Substitutions in a nanobody designed against the ATP synthase epsilon chain

The starting design is a nanobody (VHH) with no well-defined predicted position on its target, the ATP synthase epsilon chain of Acinetobacter baumannii. All structures here are computed, and each effect comes from comparing predicted interfaces, not from measurement.

Target sequence: MATMQCDVVSVKESLYSGAVTMLIAKGAGGELGILPGHAPLVTLLQLGPIRVLLENGTEEIVYVSGGVLEVQPHVVTVLADTAIRADNLDEAAILEARKNAEQLLANQKSDLDSAAALAALAETAAQLETIRKIKNRAQ

Starting nanobody: QVQLVESGGGMVQPGGSLRLSCAASGFTFGDYFMSWVRRAPGKGPEWVSYINQGGSFTDYADSVKGRFTISRDNAKNTLYLQMNSLKPEDTALYYCARIDPGGIFRGFGIWGQGTQVTVSS

Folding the sequences together gives this model.
Amino acid sequence: MATMQCDVVSVKESLYSGAVTMLIAKGAGGELGILPGHAPLVTLLQLGPIRVLLENGTEEIVYVSGGVLEVQPHVVTVLADTAIRADNLDEAAILEARKNAEQLLANQKSDLDSAAALAALAETAAQLETIRKIKNRAQ
Amino acid sequence: QVQLVESGGGMVQPGGSLRLSCAASGFTFGDYFMSWVRRAPGKGPEWVSYINQGGSFTDYADSVKGRFTISRDNAKNTLYLQMNSLKPEDTALYYCARIDPGGIFRGFGIWGQGTQVTVSS
């Protein structure tokens, strides 16, 4: 099976580096599946999982809070604002963060403050969805 | 241009049901998480529910869990909220919201005009 080099990096660290058979990400225009040999592409990333499929059939999942996806025929790079491997997401902490964002929303006095609270709720939703994908990989 | 238009609100007795709809246009509906948010008289906004792009992930505020169901039909560009066992506390203006959490372009979510739900005896 053909492979390409995949690098998933944040400002802080490298989250994944290795050969992959496919990368799946949420781009600005929708979900993208990138295969080796794909034409060059640069796009912004939405919040959510980066899924990489390995030659041995396993899948690695990294949550990203946004960033840039750069595609070349033999290399795909994710430059994330922040990132964490999905295995390291703490569901209890995320649910607490969601409750805090609900309280922030309820206490906001303006549309700008509401937007910040909704952004926090969206991030916790994307993180919980990412945890769900780990649990549902075989299905 | 992006538009969200809510409908299906009205007056209903406690214990009743309503189904809200939100018609979306001007964007690729299936690419976004969607949410319902409500505002009761004299109160700040309260998050009600959200749903992911494909509809496979949903969650709810504790105050509505078990009574409300969020869903979407991406072929019709429509978001729904089925509200059962309505209480006077559910009286509010209900907004459909598109969540724009992506990357460096985070900003205001896009909101509809809202649809009024009034639960009173």

Residues are numbered sequentially along each chain, not by an antibody scheme. Each round alters the parent sequence, meaning the best design so far, within its binding loops CDR1, CDR2 and CDR3.

Round 1 changes phenylalanine 33 to histidine in CDR1 and phenylalanine 57 to histidine in CDR2. With the parent unplaced, neither phenylalanine has assignable contacts. The pair scores below the parent and is dropped. The smaller, more polar rings leave the placement unresolved, so no contact explains the decline.

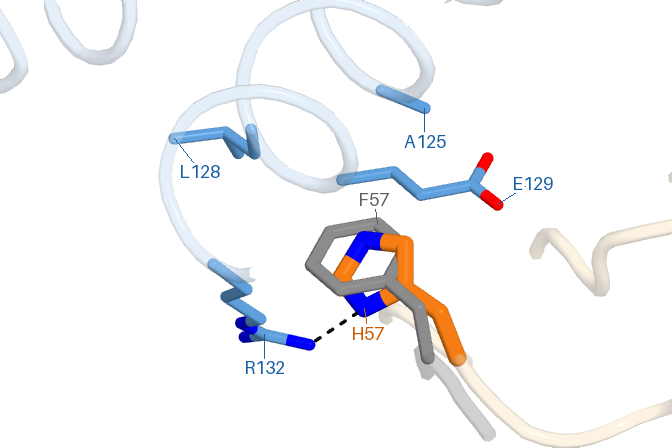
Phenylalanine 57 to histidine, with the old side chain in gray, the new in orange, and target Ala125, Leu128, Glu129 and Arg132 in blue. Each close-up shows one of several predicted models, with close polar atoms joined by dashes; a bond that most other predictions lack is treated as absent in the text.

Round 2 changes glycine 102 to tyrosine, at a CDR3 position with no known partners. The score is about level, and the parent stays. The tyrosine lies against target Ala28, Leu44, Leu45 and Gln46, a reminder that visible contacts need not improve a design.

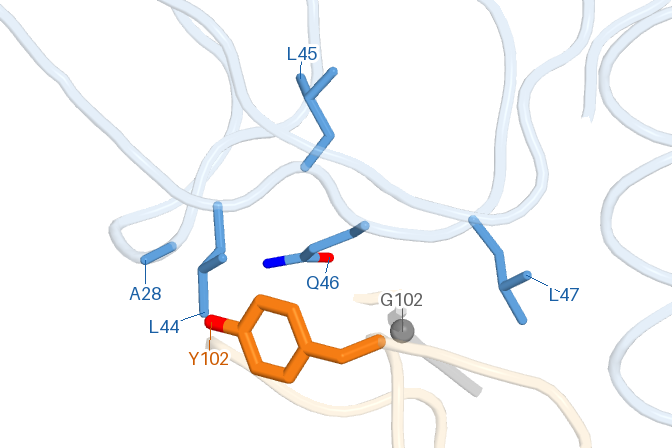
Glycine 102 to tyrosine, with target Ala28, Leu44, Leu45, Gln46 and Leu47.

Round 3 takes proline 101 to glycine in the same unplaced loop. The predicted effect is neutral, and proline is retained. Glycine allows far more backbone freedom, but the nanobody still finds no definite position.

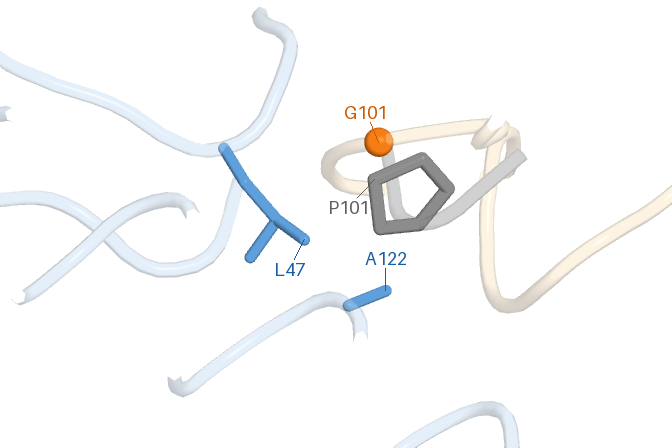
Proline 101 to glycine, with target Leu47 and Ala122.

Round 4 combines aspartate 100 to glutamine with arginine 106 to proline, replacing two charged CDR3 residues whose partners are undefined. The pair is favored by the calculation and enters the parent sequence. The nanobody now has a defined position, although its Gln100 only grazes target Ala119 and Ala122, and its Pro106 only brushes target Ala115. Removing charges near this nonpolar helical surface may help, as may stiffening the loop, but neither substitution can be credited alone.

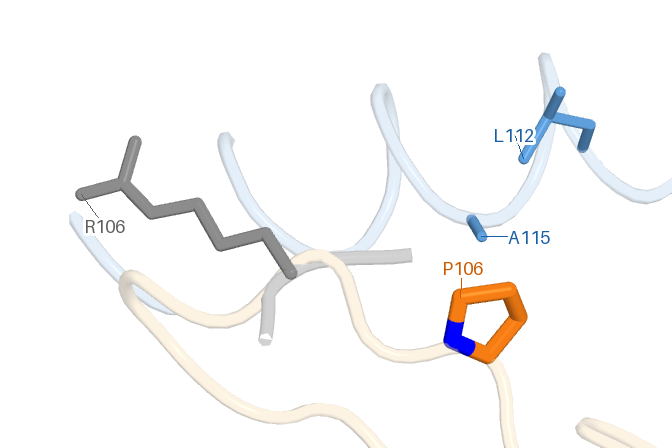
Arginine 106 to proline, with the old binder overlaid on the new pose, beside target Leu112 and Ala115.

Round 5 shortens isoleucine 104 to valine, at a CDR3 position making no consistent contact. The variant scores about even with the parent and is not kept. Valine does not engage the target either, and nanobody Gln53 loses its packing against target Lys26 at no evident cost.

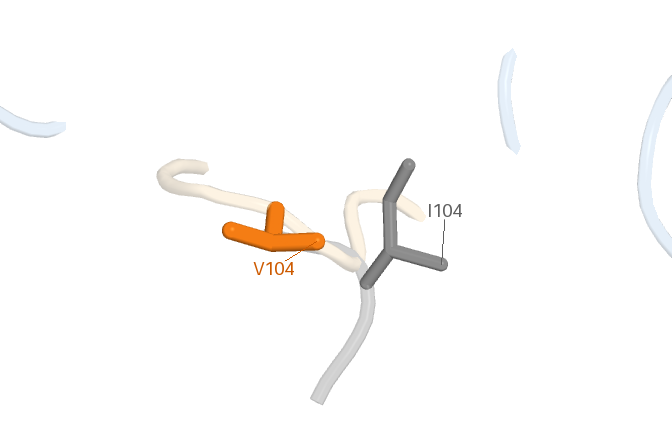
Isoleucine 104 to valine, with the old binder overlaid on the new pose and no target residue near enough to draw.

Round 6 changes glutamine 53 to tyrosine in CDR2. The glutamine hydrogen-bonds to target Lys26 and Gln46 and also rests against that lysine. The result is inferior by the score and is set aside. The nanobody can no longer be placed reliably, perhaps because a rigid ring cannot reproduce the bonds of a slender, flexible amide side chain.

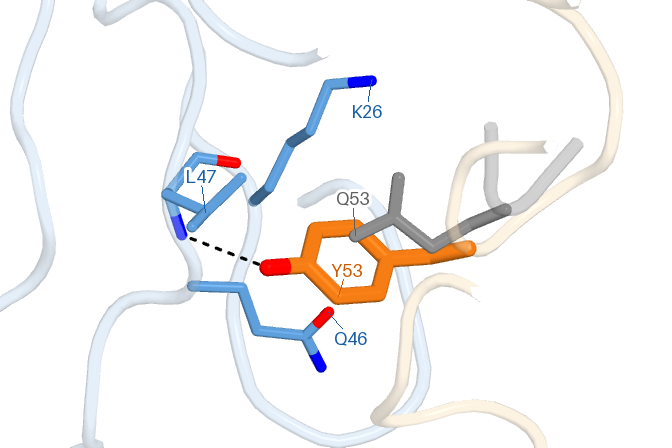
Glutamine 53 to tyrosine, with target Lys26, Gln46 and Leu47.

Round 7 changes tyrosine 50 to glutamine. This CDR2 tyrosine hydrogen-bonds to target Arg98 and Thr124 and lies against Arg98, Leu121 and Ala125, all in target helices. The predicted effect is strongly negative, and tyrosine stays. The variant has no dependable placement. Glutamine can form hydrogen bonds, but probably lacks the reach and broad nonpolar face that let tyrosine bond and pack at once.

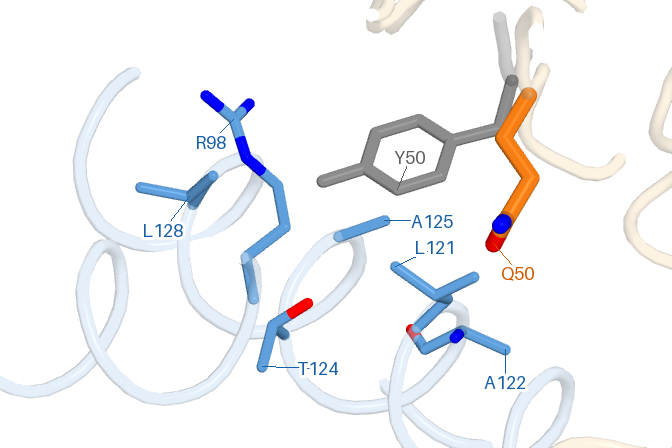
Tyrosine 50 to glutamine, with target Arg98, Leu121, Ala122, Thr124, Ala125 and Leu128.

Round 8 takes glycine 103 to methionine in CDR3, where the glycine has no persistent target partner. The variant scores far below the parent and is discarded. Its position on the target becomes uncertain. Contacts do not explain this, though the loop may need a backbone shape or tight clearance that glycine allows.

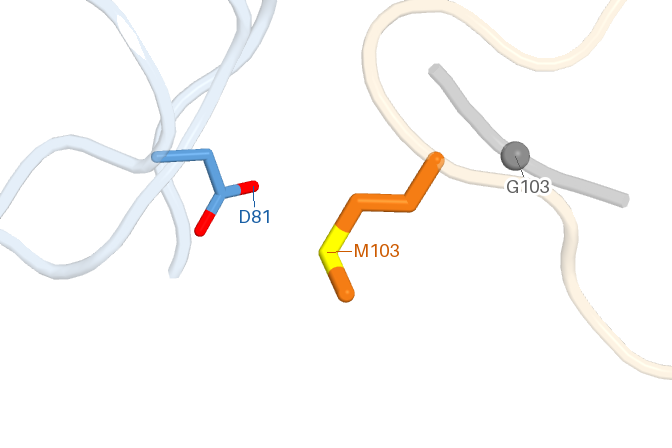
Glycine 103 to methionine, with target Asp81.

Round 9 changes threonine 58 to tryptophan in CDR2, where the threonine just reaches target Arg132. The calculation has no clear preference, so the parent stands. Tryptophan finds no lasting contact. Elsewhere, among other adjustments, nanobody Asp31 gains a hydrogen bond to target Gln46 while nanobody Gln53 lets go of target Lys26, and such changes may cancel.

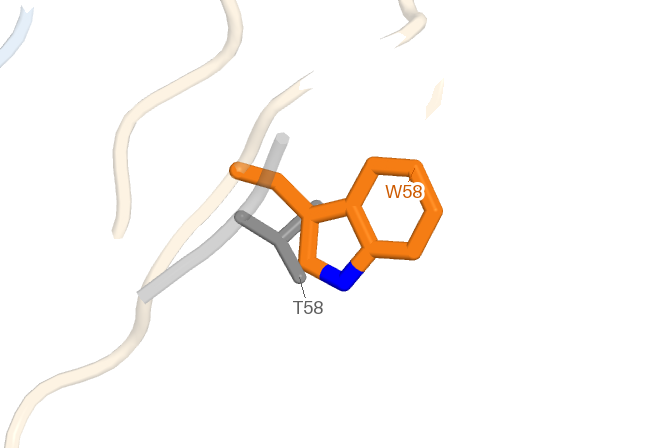
Threonine 58 to tryptophan, with no target residue near enough to draw.

Round 10 changes proline 101 to tyrosine, at a CDR3 position now lightly touching target Leu47. The score is essentially unchanged, and the substitution is not carried forward. The tyrosine rests on target Gln46, and nanobody Asp59 gains a salt bridge to target Arg132. Losses may offset this, including the hydrogen bond from nanobody Tyr50 to target Arg98.

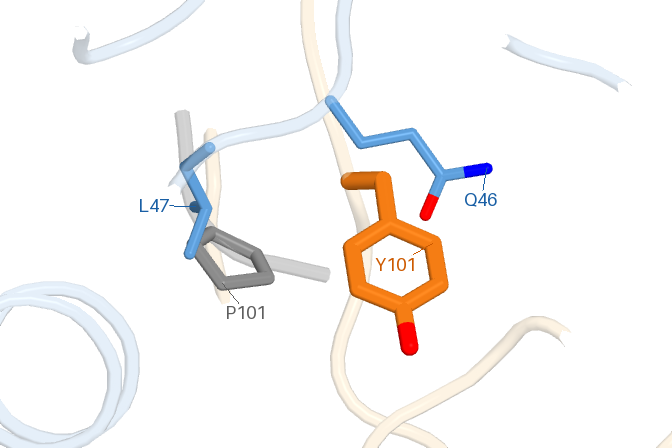
Proline 101 to tyrosine, with the old binder overlaid on the new pose, beside target Gln46 and Leu47.

Round 11 changes threonine 58 to glutamate, again replacing the CDR2 residue that skims target Arg132. It is disfavored by the calculation and dropped. A nearby arginine might suggest a salt bridge, but no reliable complex emerges. Since tryptophan is tolerated here, charge is a likelier problem than size, possibly because nanobody Asp59 is adjacent.

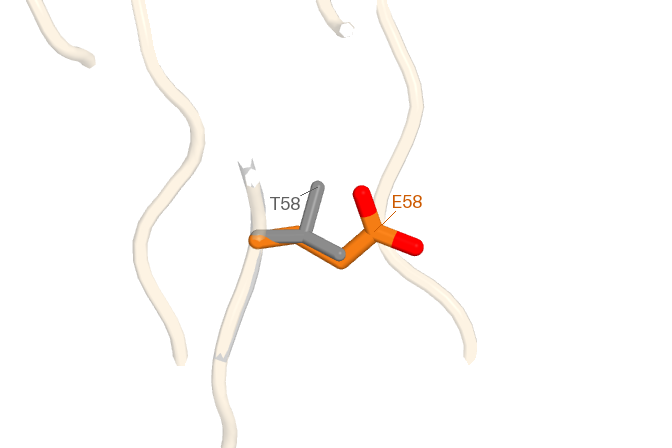
Threonine 58 to glutamate, with no target residue within drawing range.

Round 12 changes aspartate 31 to leucine in CDR1. The aspartate makes only glancing contact with target loop residues Ala28, Gly29, Gly30 and Gln46. The variant is superior by the score and becomes the parent sequence. Leucine settles against target Gly29. Glycine leaves its backbone exposed, and a nonpolar side chain can plausibly cover it without the cost of stripping water from a charge.

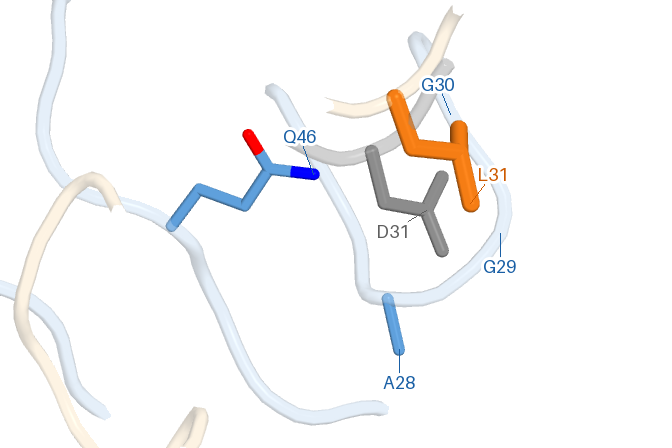
Aspartate 31 to leucine, with target Ala28, Gly29, Gly30 and Gln46.

Round 13 changes phenylalanine 105 to proline in CDR3, where the aromatic ring sits against target Ala28, Leu44, Leu45 and Gln46. The predicted effect is negative, and phenylalanine remains. The new proline makes no consistent contact, and nanobody Tyr50 loses its hydrogen bond to target Thr124. Nanobody Pro106 gains packing against target Ala115 and Leu118, apparently too little to make up for uncovering a largely nonpolar patch.

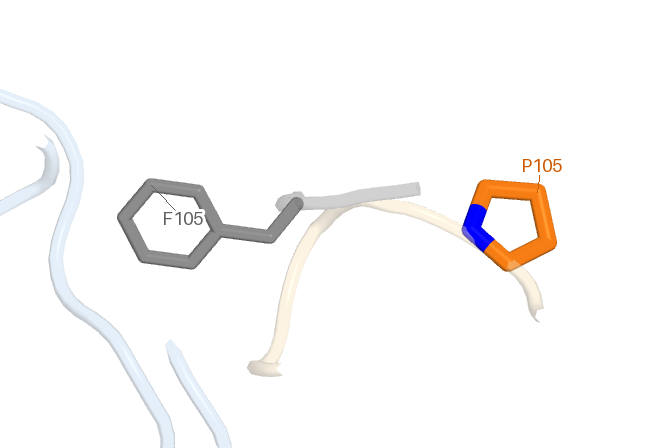
Phenylalanine 105 to proline, with the old binder overlaid on the new pose and no target residue near enough to draw.

Round 14 pairs phenylalanine 57 to tryptophan in CDR2 with glycine 102 to valine in CDR3. The phenylalanine lies along target Ala125, Leu128, Glu129 and Arg132, while the glycine grazes target Leu47 and Ser65. The pair is strongly disfavored by the calculation and is not kept. No clear placement survives. The larger ring may crowd the helix, or branched valine may strain the loop in a way tyrosine does not in the starting design, but the two effects cannot be separated.

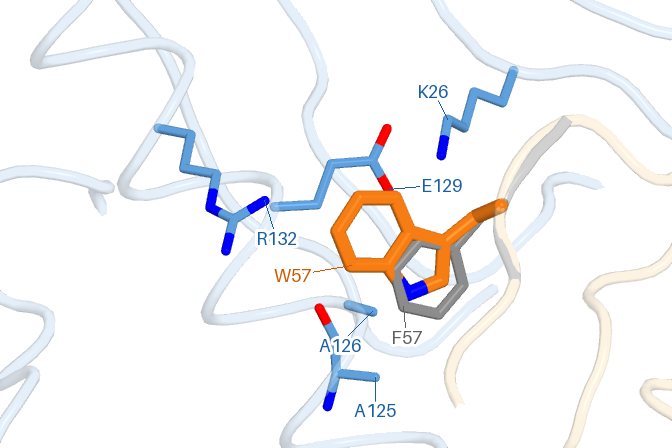
Phenylalanine 57 to tryptophan, with the old binder overlaid on the new pose, beside target Lys26, Ala125, Ala126, Glu129 and Arg132.

Round 15 changes isoleucine 99 to glycine and proline 101 to alanine in CDR3. The isoleucine contacts target Leu118 and Ala122, and the proline now rests against target Leu47. The variant is far inferior by the score, leaving the parent in place. Its position is unresolved. Both substitutions remove nonpolar surface and loosen the backbone, so either could contribute.

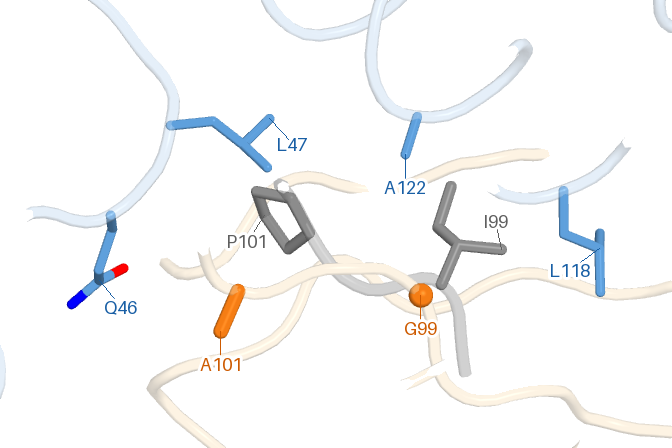
Proline 101 to alanine and isoleucine 99 to glycine, with target Gln46, Leu47, Leu118 and Ala122.

Round 16 combines leucine 31 to aspartate with isoleucine 99 to glycine. The leucine covers target Gly29, and the isoleucine covers target Leu118 and Ala122. The pair scores far below the parent and is discarded. The aspartate meets target Gly29 and Gly30 and makes a backbone hydrogen bond to target Gln46, but the new glycine holds no contact. The nanobody shifts, moving its Phe33 off target Ala125 and Ala126 and onto Leu47 and Ala122. Reversing round 12 probably costs something, and two large declines sharing glycine 99 suggest that the isoleucine is an anchor, although it is never changed alone.

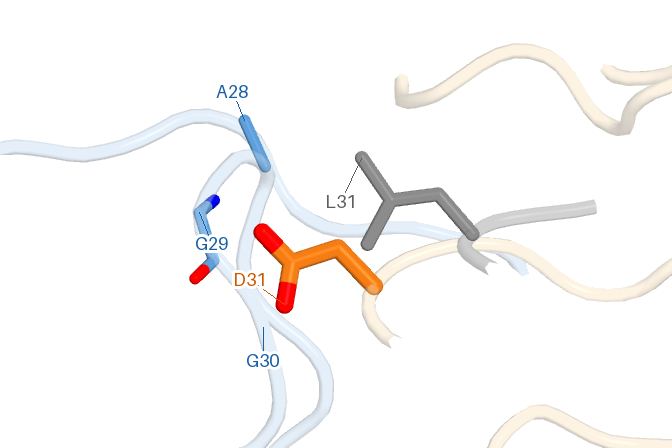
Leucine 31 to aspartate, with target Ala28, Gly29 and Gly30.

Round 17 changes phenylalanine 33 to tyrosine in CDR1, where the ring lies on target Ala125 and Ala126. The predicted effect is positive, and the substitution is kept. Tyrosine preserves that packing and adds hydrogen bonds to target Lys26 and Glu129. Nanobody Pro45 and Pro101 also gain contact with target Ala106 and Ala126, respectively. The likely advantage is a hydroxyl that reaches polar partners while the ring keeps its nonpolar seat.

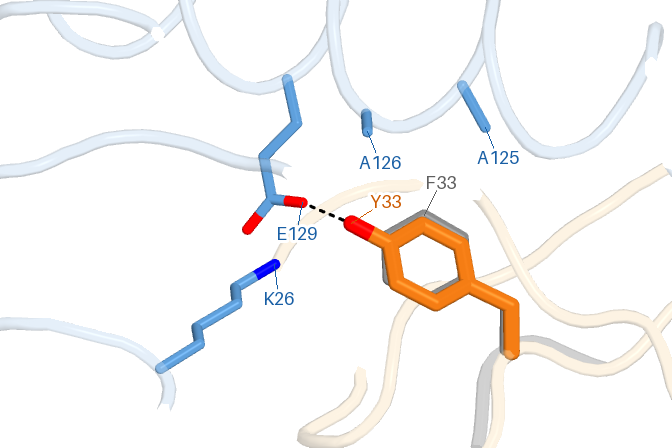
Phenylalanine 33 to tyrosine, with target Lys26, Ala125, Ala126 and Glu129.

The best design overall comes from round 17 and carries aspartate 31 to leucine, phenylalanine 33 to tyrosine, aspartate 100 to glutamine and arginine 106 to proline. It scores far above the start, with moderate confidence in its predicted interface.

Final nanobody: QVQLVESGGGMVQPGGSLRLSCAASGFTFGLYYMSWVRRAPGKGPEWVSYINQGGSFTDYADSVKGRFTISRDNAKNTLYLQMNSLKPEDTALYYCARIQPGGIFPGFGIWGQGTQVTVSS

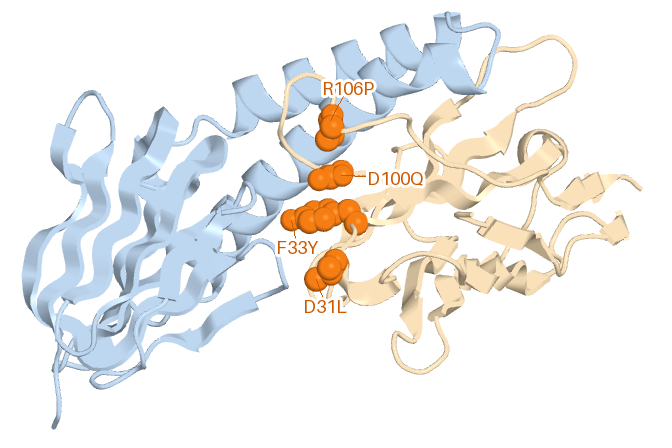
The whole final complex, with the target in pale blue, the binder in pale orange and side chains that differ from the start as orange spheres.

Against this target, the predictions favor a binder that covers the helical face from Leu118 to Arg132 with nonpolar side chains and hydrogen-bonds to the polar residues around it. Tyrosine does both jobs at binder positions 33 and 50, reaching target Lys26 and Glu129 from the first and target Arg98 and Thr124 from the second. Binder Phe57 and Ile99 appear to supply further packing, though the evidence comes from paired substitutions. Toward the target's loops, the calculation prefers leucine at binder position 31, glutamine at 53 and phenylalanine over proline at 105. It also favors uncharged Gln100 and Pro106 together in CDR3. Untested binder residues add to the modelled interface, including Asp59 in a salt bridge with target Arg98, and framework Val37 and Pro45 against target Leu105.

The predictions argue against methionine in place of binder Gly103, glutamate at binder position 58, and substitutions that strip away established packing. Simply adding a large ring at binder position 58, 101 or 102 brings no computed gain.